# Substitutions in a nanobody against UPF0102 protein MRAB57_5429

The target is UPF0102 protein MRAB57_5429 from Mycobacteriaceae.

Target sequence: MTTLKAMSRIQLGAMGEALAADHLRAMGLRILHRNWRCRHGELDVIACDDARRTVVFVEVKTRTGDAFGGLAYAVTERKVRRLRRLAGLWLAGQDDGWAAVRLDVIGVRLAQDRVPVITHLQGIG

Starting nanobody, numbered sequentially along the chain: QVQLQESGGGLVQAGGSLRLSCAASGRTPRILAMGWFRQAPGKEREFVAAIYRSAGLSYDADSVKGRFAISRDNAKNTVYLQMNSLKPEDTAVYYCAAINTVGNVLTEENYNYWGQGTQVTVSS

Here is the predicted structure of the unmutated complex.
Amino acid sequence: MTTLKAMSRIQLGAMGEALAADHLRAMGLRILHRNWRCRHGELDVIACDDARRTVVFVEVKTRTGDAFGGLAYAVTERKVRRLRRLAGLWLAGQDDGWAAVRLDVIGVRLAQDRVPVITHLQGIG
Amino acid sequence: QVQLQESGGGLVQAGGSLRLSCAASGRTPRILAMGWFRQAPGKEREFVAAIYRSAGLSYDADSVKGRFAISRDNAKNTVYLQMNSLKPEDTAVYYCAAINTVGNVLTEENYNYWGQGTQVTVSS
């Protein structure tokens, strides 16, 4: 059994991202990159839907307890513009072409003695 | 799809230990978590333990807490249930199951794939 109380913020974030990546794979997406960084920021998870030739850029937010507020803060106009800019920078470094680009947010709520709750907002931009 | 094969069941004396294995094959990247359920004769099937594929999260039923431990070997697509301090009340058919969608891993109805079961019998 894993104890959330003993985990650092970095360890909790890594657990949330692992759950999000598993969720994306369970949906049939292929993970292209995790924790891609550039001088302007970072992208948490980059995945693709091969059947639709769609690349999906996923922001993962992990929290503990019953945090007030939700994923609505992740869909702000400013946040979407930042994600879209970072997505463009990643794409510029690739030789592959995709028919579509999608931005997603996955919220992972971790709580001691309860199963995690995964909330997936697809197409936020 | 996904096929699940349990092994490791058998007869053991009370206080003893047993390790169950469940090997997954087929479309295993679709698996979010794997778990164990058990069904004693004349009783409903009940949750025993579950573990997420990549995250370090696992859950145990209160009735087995501290005695059973679930673990995984992702390279072999296999989960294990280490059962210690076994009691006659643990006698049951143990089923391996896998879930491939977001859902409560404690809830049997969310599991998409099931093994055939392996008998565990604990004698006094």

Every structure and change in binding described here is predicted rather than measured.

## 1. Y59K

Does Y59K weaken predicted binding? Yes, it does. In CDR2, Tyr59 hydrogen-bonds to the backbone of target Arg114 and lies against the Arg114, Val115 and Pro116 loop. With lysine, no reliable pose emerges. A flexible, positively charged chain is probably a poor replacement for a flat ring beside an arginine. The starting design remains the running best.

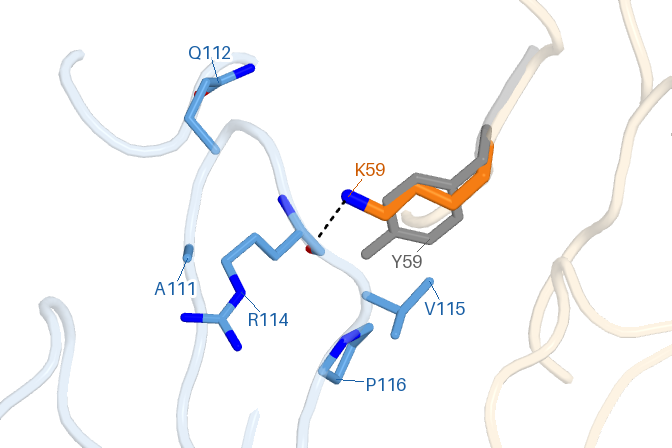
Y59K beside target Arg114, Val115 and Pro116, with the old side chain gray, the new one orange and target residues blue. In every panel, a dashed line is a polar contact in that particular model; the text goes by what most predictions agree on, which may be fewer bonds.

## 2. S54T and V105I

Can S54T with V105I be regarded as beneficial for engaging the target? No, the pair is predicted to be inconsequential and is not kept. In CDR2, Thr54 preserves serine's backbone and side-chain hydrogen bonds to target Asp22 and adds packing there, while binder Ala55 gains a backbone bond to Asp22. In CDR3, Ile105 only grazes target Val115, as valine does. Both substitutions conserve the existing chemistry.

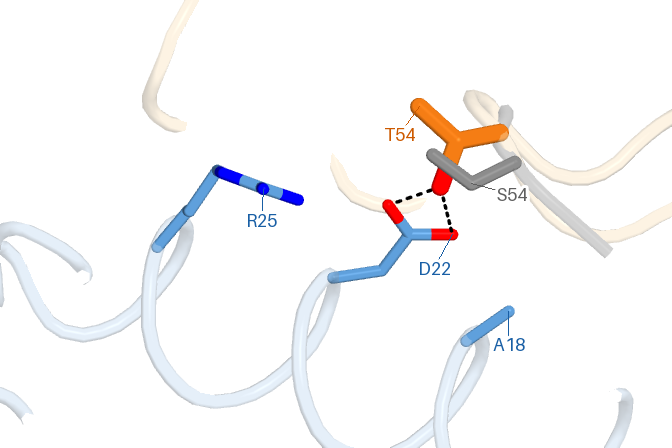
S54T near target Ala18, Asp22 and Arg25.

## 3. A55V

Would you keep the A55V variant or drop it? Drop it; predicted binding suffers. Ala55 in CDR2 rests on Leu19 of the target helix. Valine also reaches target Met15, but binder Leu57 loses that residue and binder Arg30 loses target Gly28. The branched side chain may displace its neighbours.

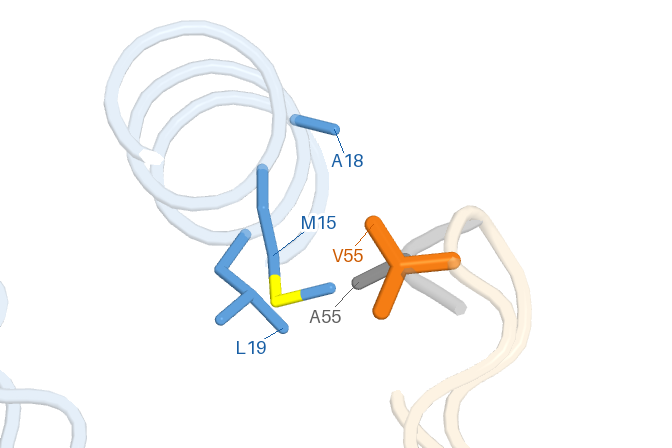
A55V near target Met15, Ala18 and Leu19.

## 4. A55G

Which better describes the A55G variant: a stronger predicted binder than the running best, or a weaker one? A much weaker one, so it is dropped. Glycine removes the methyl group that meets target Leu19 and loosens the backbone, and the modelled pose becomes uncertain. Since valine also does worse, this site seems to suit alanine's size.

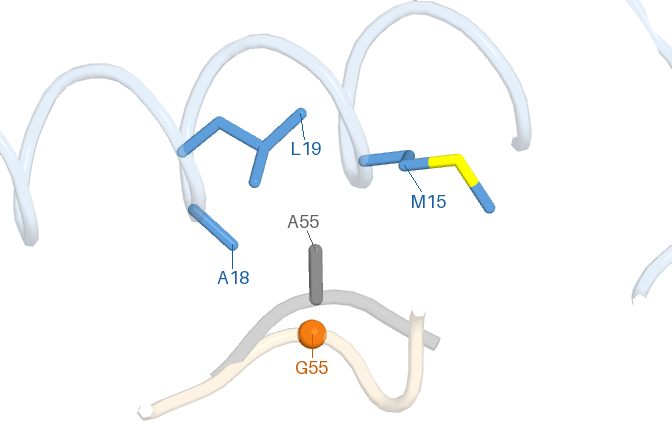
A55G near target Met15, Ala18 and Leu19.

## 5. V102S

How does V102S change predicted affinity for the target? It raises it, and this variant becomes the running best. Val102 in CDR3 touches target His23 and Ile118, whereas serine touches only Ile118. The contacts do not explain the gain, though a small polar group may sit more comfortably near histidine.

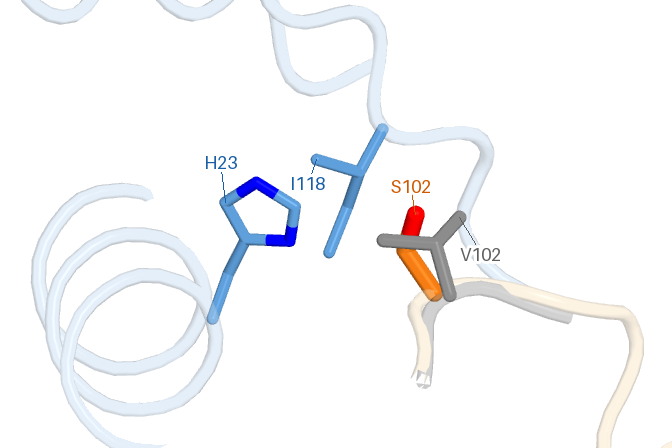
V102S near target His23 and Ile118.

## 6. R53A

Does R53A weaken predicted binding? Yes, severely, and it is discarded. Arg53 in CDR2 only brushes target Asp22 and Arg25, yet the alanine variant cannot be placed with confidence. Such light contacts do not account for the loss. Arginine might support the loop's shape or complement the charge of Asp22.

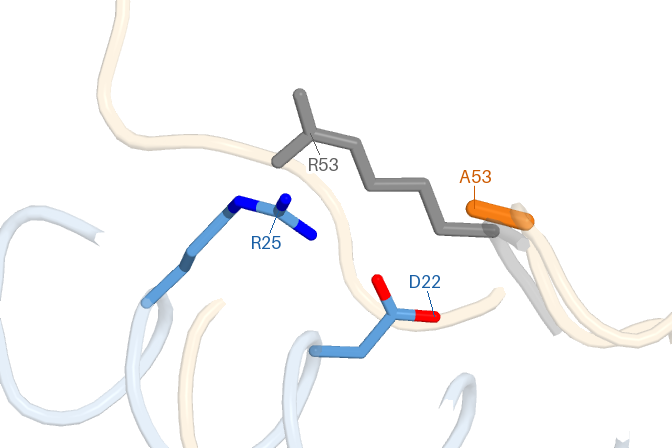
R53A near target Asp22 and Arg25.

## 7. Y52W

Can Y52W be regarded as beneficial for engaging the target? No, it is predicted to be highly detrimental and is dropped. Tyr52 in CDR2 spans target Leu19 and Pro116, linking helix and loop. Tryptophan yields no dependable pose, perhaps because its larger ring system cannot fit that space.

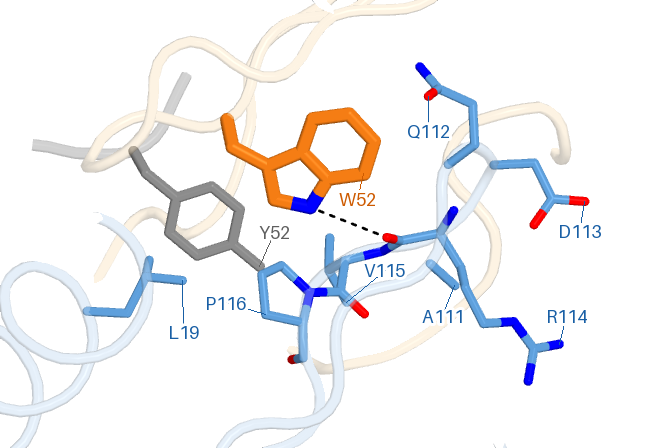
Y52W near target Leu19 and the loop from Ala111 to Pro116.

## 8. T101S

Would you keep the T101S variant or drop it? Either way; predicted binding hardly shifts, and the running best retains threonine. Neither side chain at this CDR3 position makes lasting contact with the target, so removing a methyl group plausibly costs little.

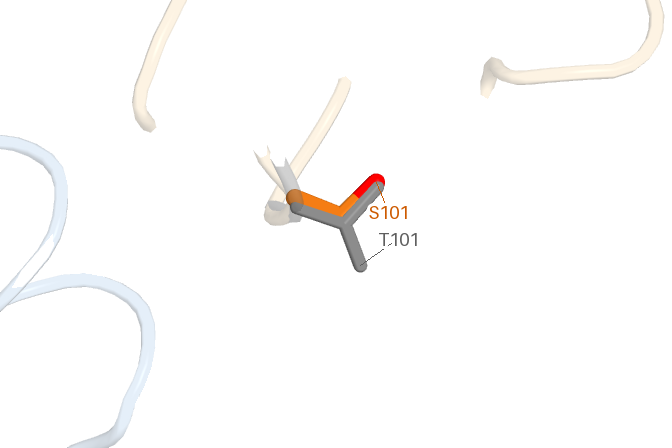
T101S, with no target residue close enough to be drawn.

## 9. P29E and G103L

Which better describes the variant with P29E and G103L: a stronger predicted binder than the running best, or a weaker one? A stronger one, and both substitutions carry forward.

In CDR3, Gly103 has no persistent target contact, while leucine reaches the hydrophobic Pro116 and Ile118. In CDR1, Pro29 skims target Arg25 and Ala26, and glutamate skims only the oppositely charged Arg25. Binder Arg53 now lies near the like charge of Arg25, and binder Arg30 leaves target Gly28. The new packing could explain the gain, but neither substitution is tested alone.

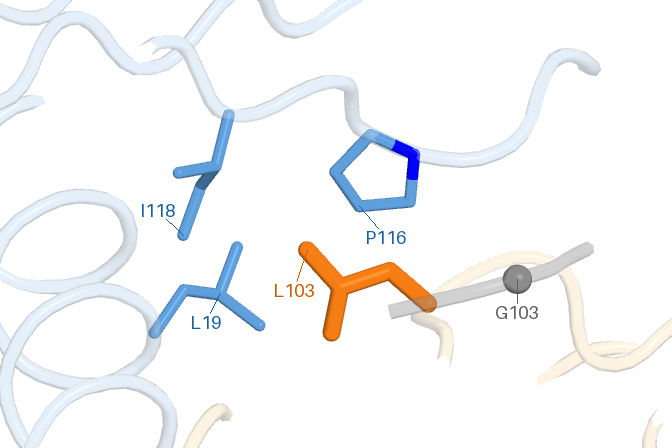
G103L near target Leu19, Pro116 and Ile118, with the old binder laid onto the new pose.

## 10. N104D

How does N104D change predicted affinity for the target? It leaves it about the same, so asparagine stays. Both residues at this CDR3 position lean on target Val115. Their similar shapes appear to matter more here than their difference in charge.

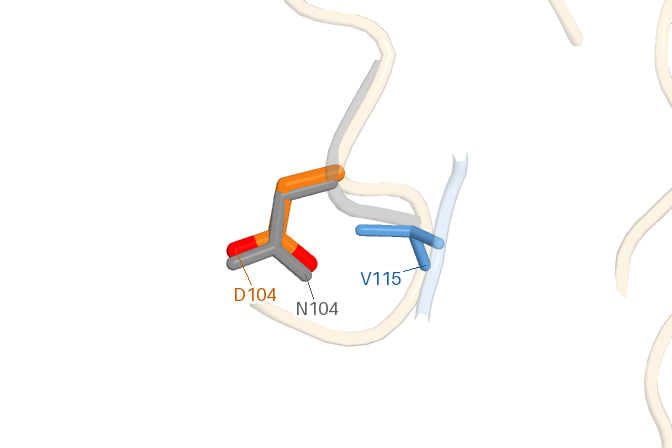
N104D beside target Val115.

## 11. R53H and L57F

Do R53H and L57F together weaken predicted binding? Yes, greatly, and neither is kept. In CDR2, His53 retains arginine's packing against target Asp22 and removes the like-charge encounter with Arg25. Leu57 touches target Thr2, Met15 and Pro116, and phenylalanine trades Thr2 for Leu4. Binder Ser54 gains target Ala18, while binder Leu103 loses Pro116. The bulkier ring or the missing arginine could be responsible, and relieving the apparent repulsion does not rescue the pair.

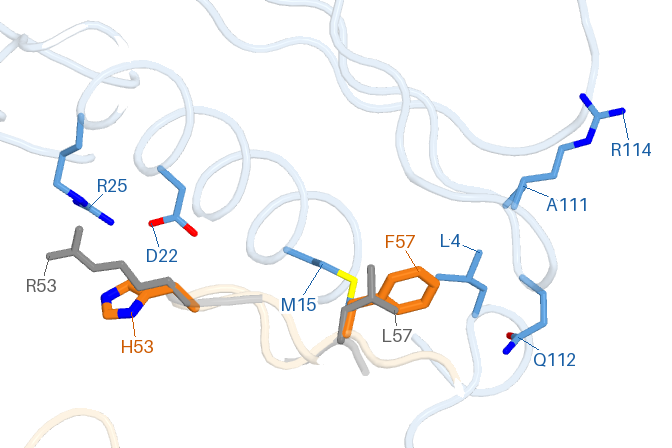
L57F and R53H near target Leu4, Met15, Asp22 and Arg25.

## 12. R30Y and L57Y

Can R30Y with L57Y be regarded as beneficial for engaging the target? No, the pair is predicted to be very detrimental and is dropped. In CDR1, Arg30 rests against target Ala26, but tyrosine finds no stable partner. Tyr57 keeps target Met15 and gains Leu4 while losing Thr2 and Pro116.

Target Asp113 gains packing from binder Tyr59 and a salt bridge from binder Lys65. However, binder Arg53 moves off target Asp22 and Arg25, and binder Ser54 loses its backbone bond to Asp22. CDR2 seems to shift away from the helix. Both variants with a ring at position 57 fare much worse, though each carries a second substitution.

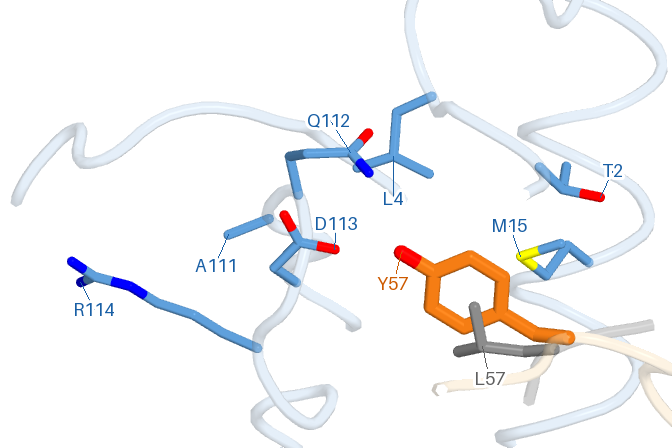
L57Y near target Thr2, Leu4, Met15 and Asp113.

## 13. S54G

Would you keep the S54G variant or drop it? Drop it; modelled binding suffers. Glycine preserves the backbone hydrogen bond to target Asp22 but cannot supply the side-chain one. Together with the tolerated threonine, this suggests that a short side chain bearing a hydroxyl suits the carboxylate.

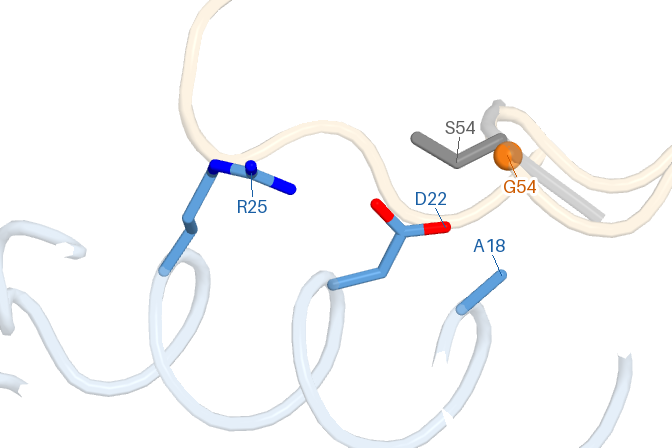
S54G near target Ala18, Asp22 and Arg25.

## 14. L32F

Which better describes the L32F variant: a stronger predicted binder than the running best, or a weaker one? A stronger one, and it becomes the running best. Leu32 in CDR1 contacts target Asp22 and Ala26. Phenylalanine keeps Asp22 and exchanges Ala26 for His23 and Ile118, apparently filling the space between helix and strand.

Binder Ser102 now touches and hydrogen-bonds to His23, and binder Tyr59 regains target Pro116. These gains seem to outweigh binder Leu103 losing Pro116 and Ile118.

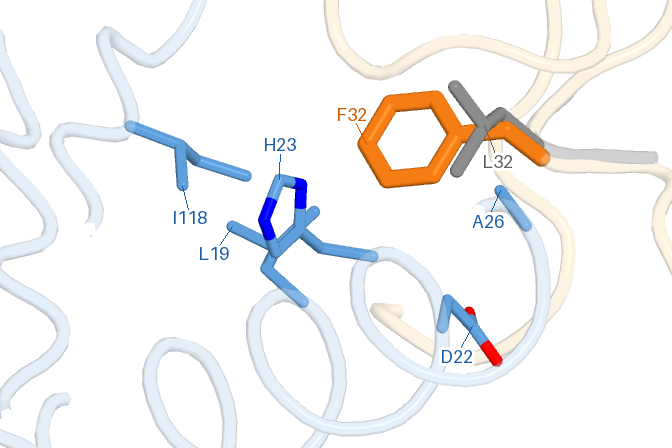
L32F near target Asp22, His23, Ala26 and Ile118.

## 15. R30N and S54Y

How do R30N and S54Y change predicted affinity for the target? They lower it, so the running best stands. Arg30 lies against target Ala26 and Gly28, while the shorter asparagine only grazes these and Arg25. Tyr54 presses against target Asp22 and Arg25 and keeps the backbone bond to Asp22, but loses the side-chain bond.

Binder Arg53 withdraws from Asp22 and Arg25. Binder Phe32 gains target Ala26, and binder Ala55 gains Ala18 and a backbone bond to Asp22. The lost side-chain bond echoes S54G, although R30N may share the blame.

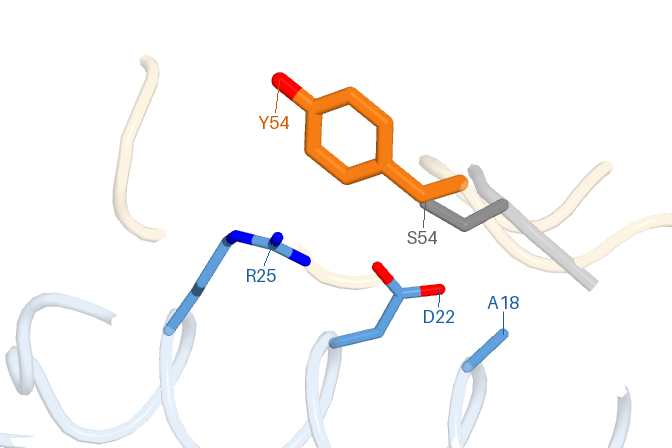
S54Y near target Ala18, Asp22 and Arg25.

## What the target wants

The best design overall is variant 14, which carries P29E, L32F, V102S and G103L. It has a confidently modelled interface and is predicted to bind far better than the start.

Final sequence: QVQLQESGGGLVQAGGSLRLSCAASGRTERIFAMGWFRQAPGKEREFVAAIYRSAGLSYDADSVKGRFAISRDNAKNTVYLQMNSLKPEDTAVYYCAAINTSLNVLTEENYNYWGQGTQVTVSS

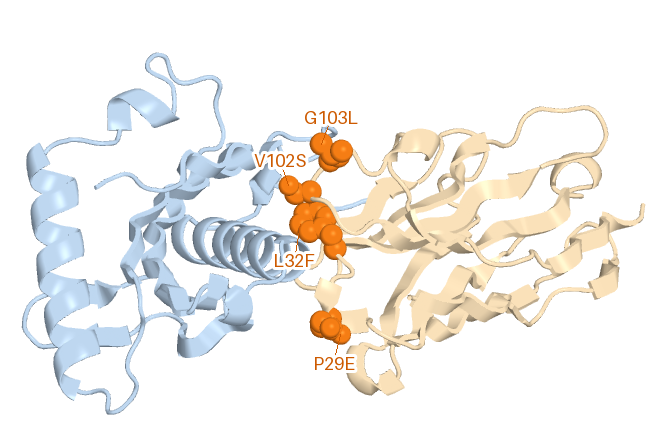
The whole final complex, with the target pale blue, the binder pale orange and side chains that differ from the start as orange spheres.

The predictions favor keeping CDR2 as it starts. Tyr52 spans target Leu19 and Pro116, and the small Ala55 fits against Leu19. Arg53 lies by target Asp22, which takes hydrogen bonds from a short hydroxyl-bearing residue at position 54. Gly56 bonds through its backbone to target Thr2, Leu57 covers Thr2, Met15 and Pro116, and Tyr59 holds the loop from Arg114 to Pro116.

At target His23 and Ile118, the predictions favor an aromatic Phe32 and a small polar Ser102. Glu29 and Leu103 are supported only as a pair, and Leu103 no longer packs against the target in the final model. Binder Asn104 and Leu106 cover target Val115, and conservative substitutions at 101, 104 and 105 appear tolerated.

The substitutions to avoid, on these predictions, are tryptophan at 52, alanine at 53, glycine at 54, glycine or valine at 55, and lysine at 59. Rings at 54 or 57, histidine at 53 and replacements for Arg30 also look unfavorable, though that evidence comes only from paired substitutions.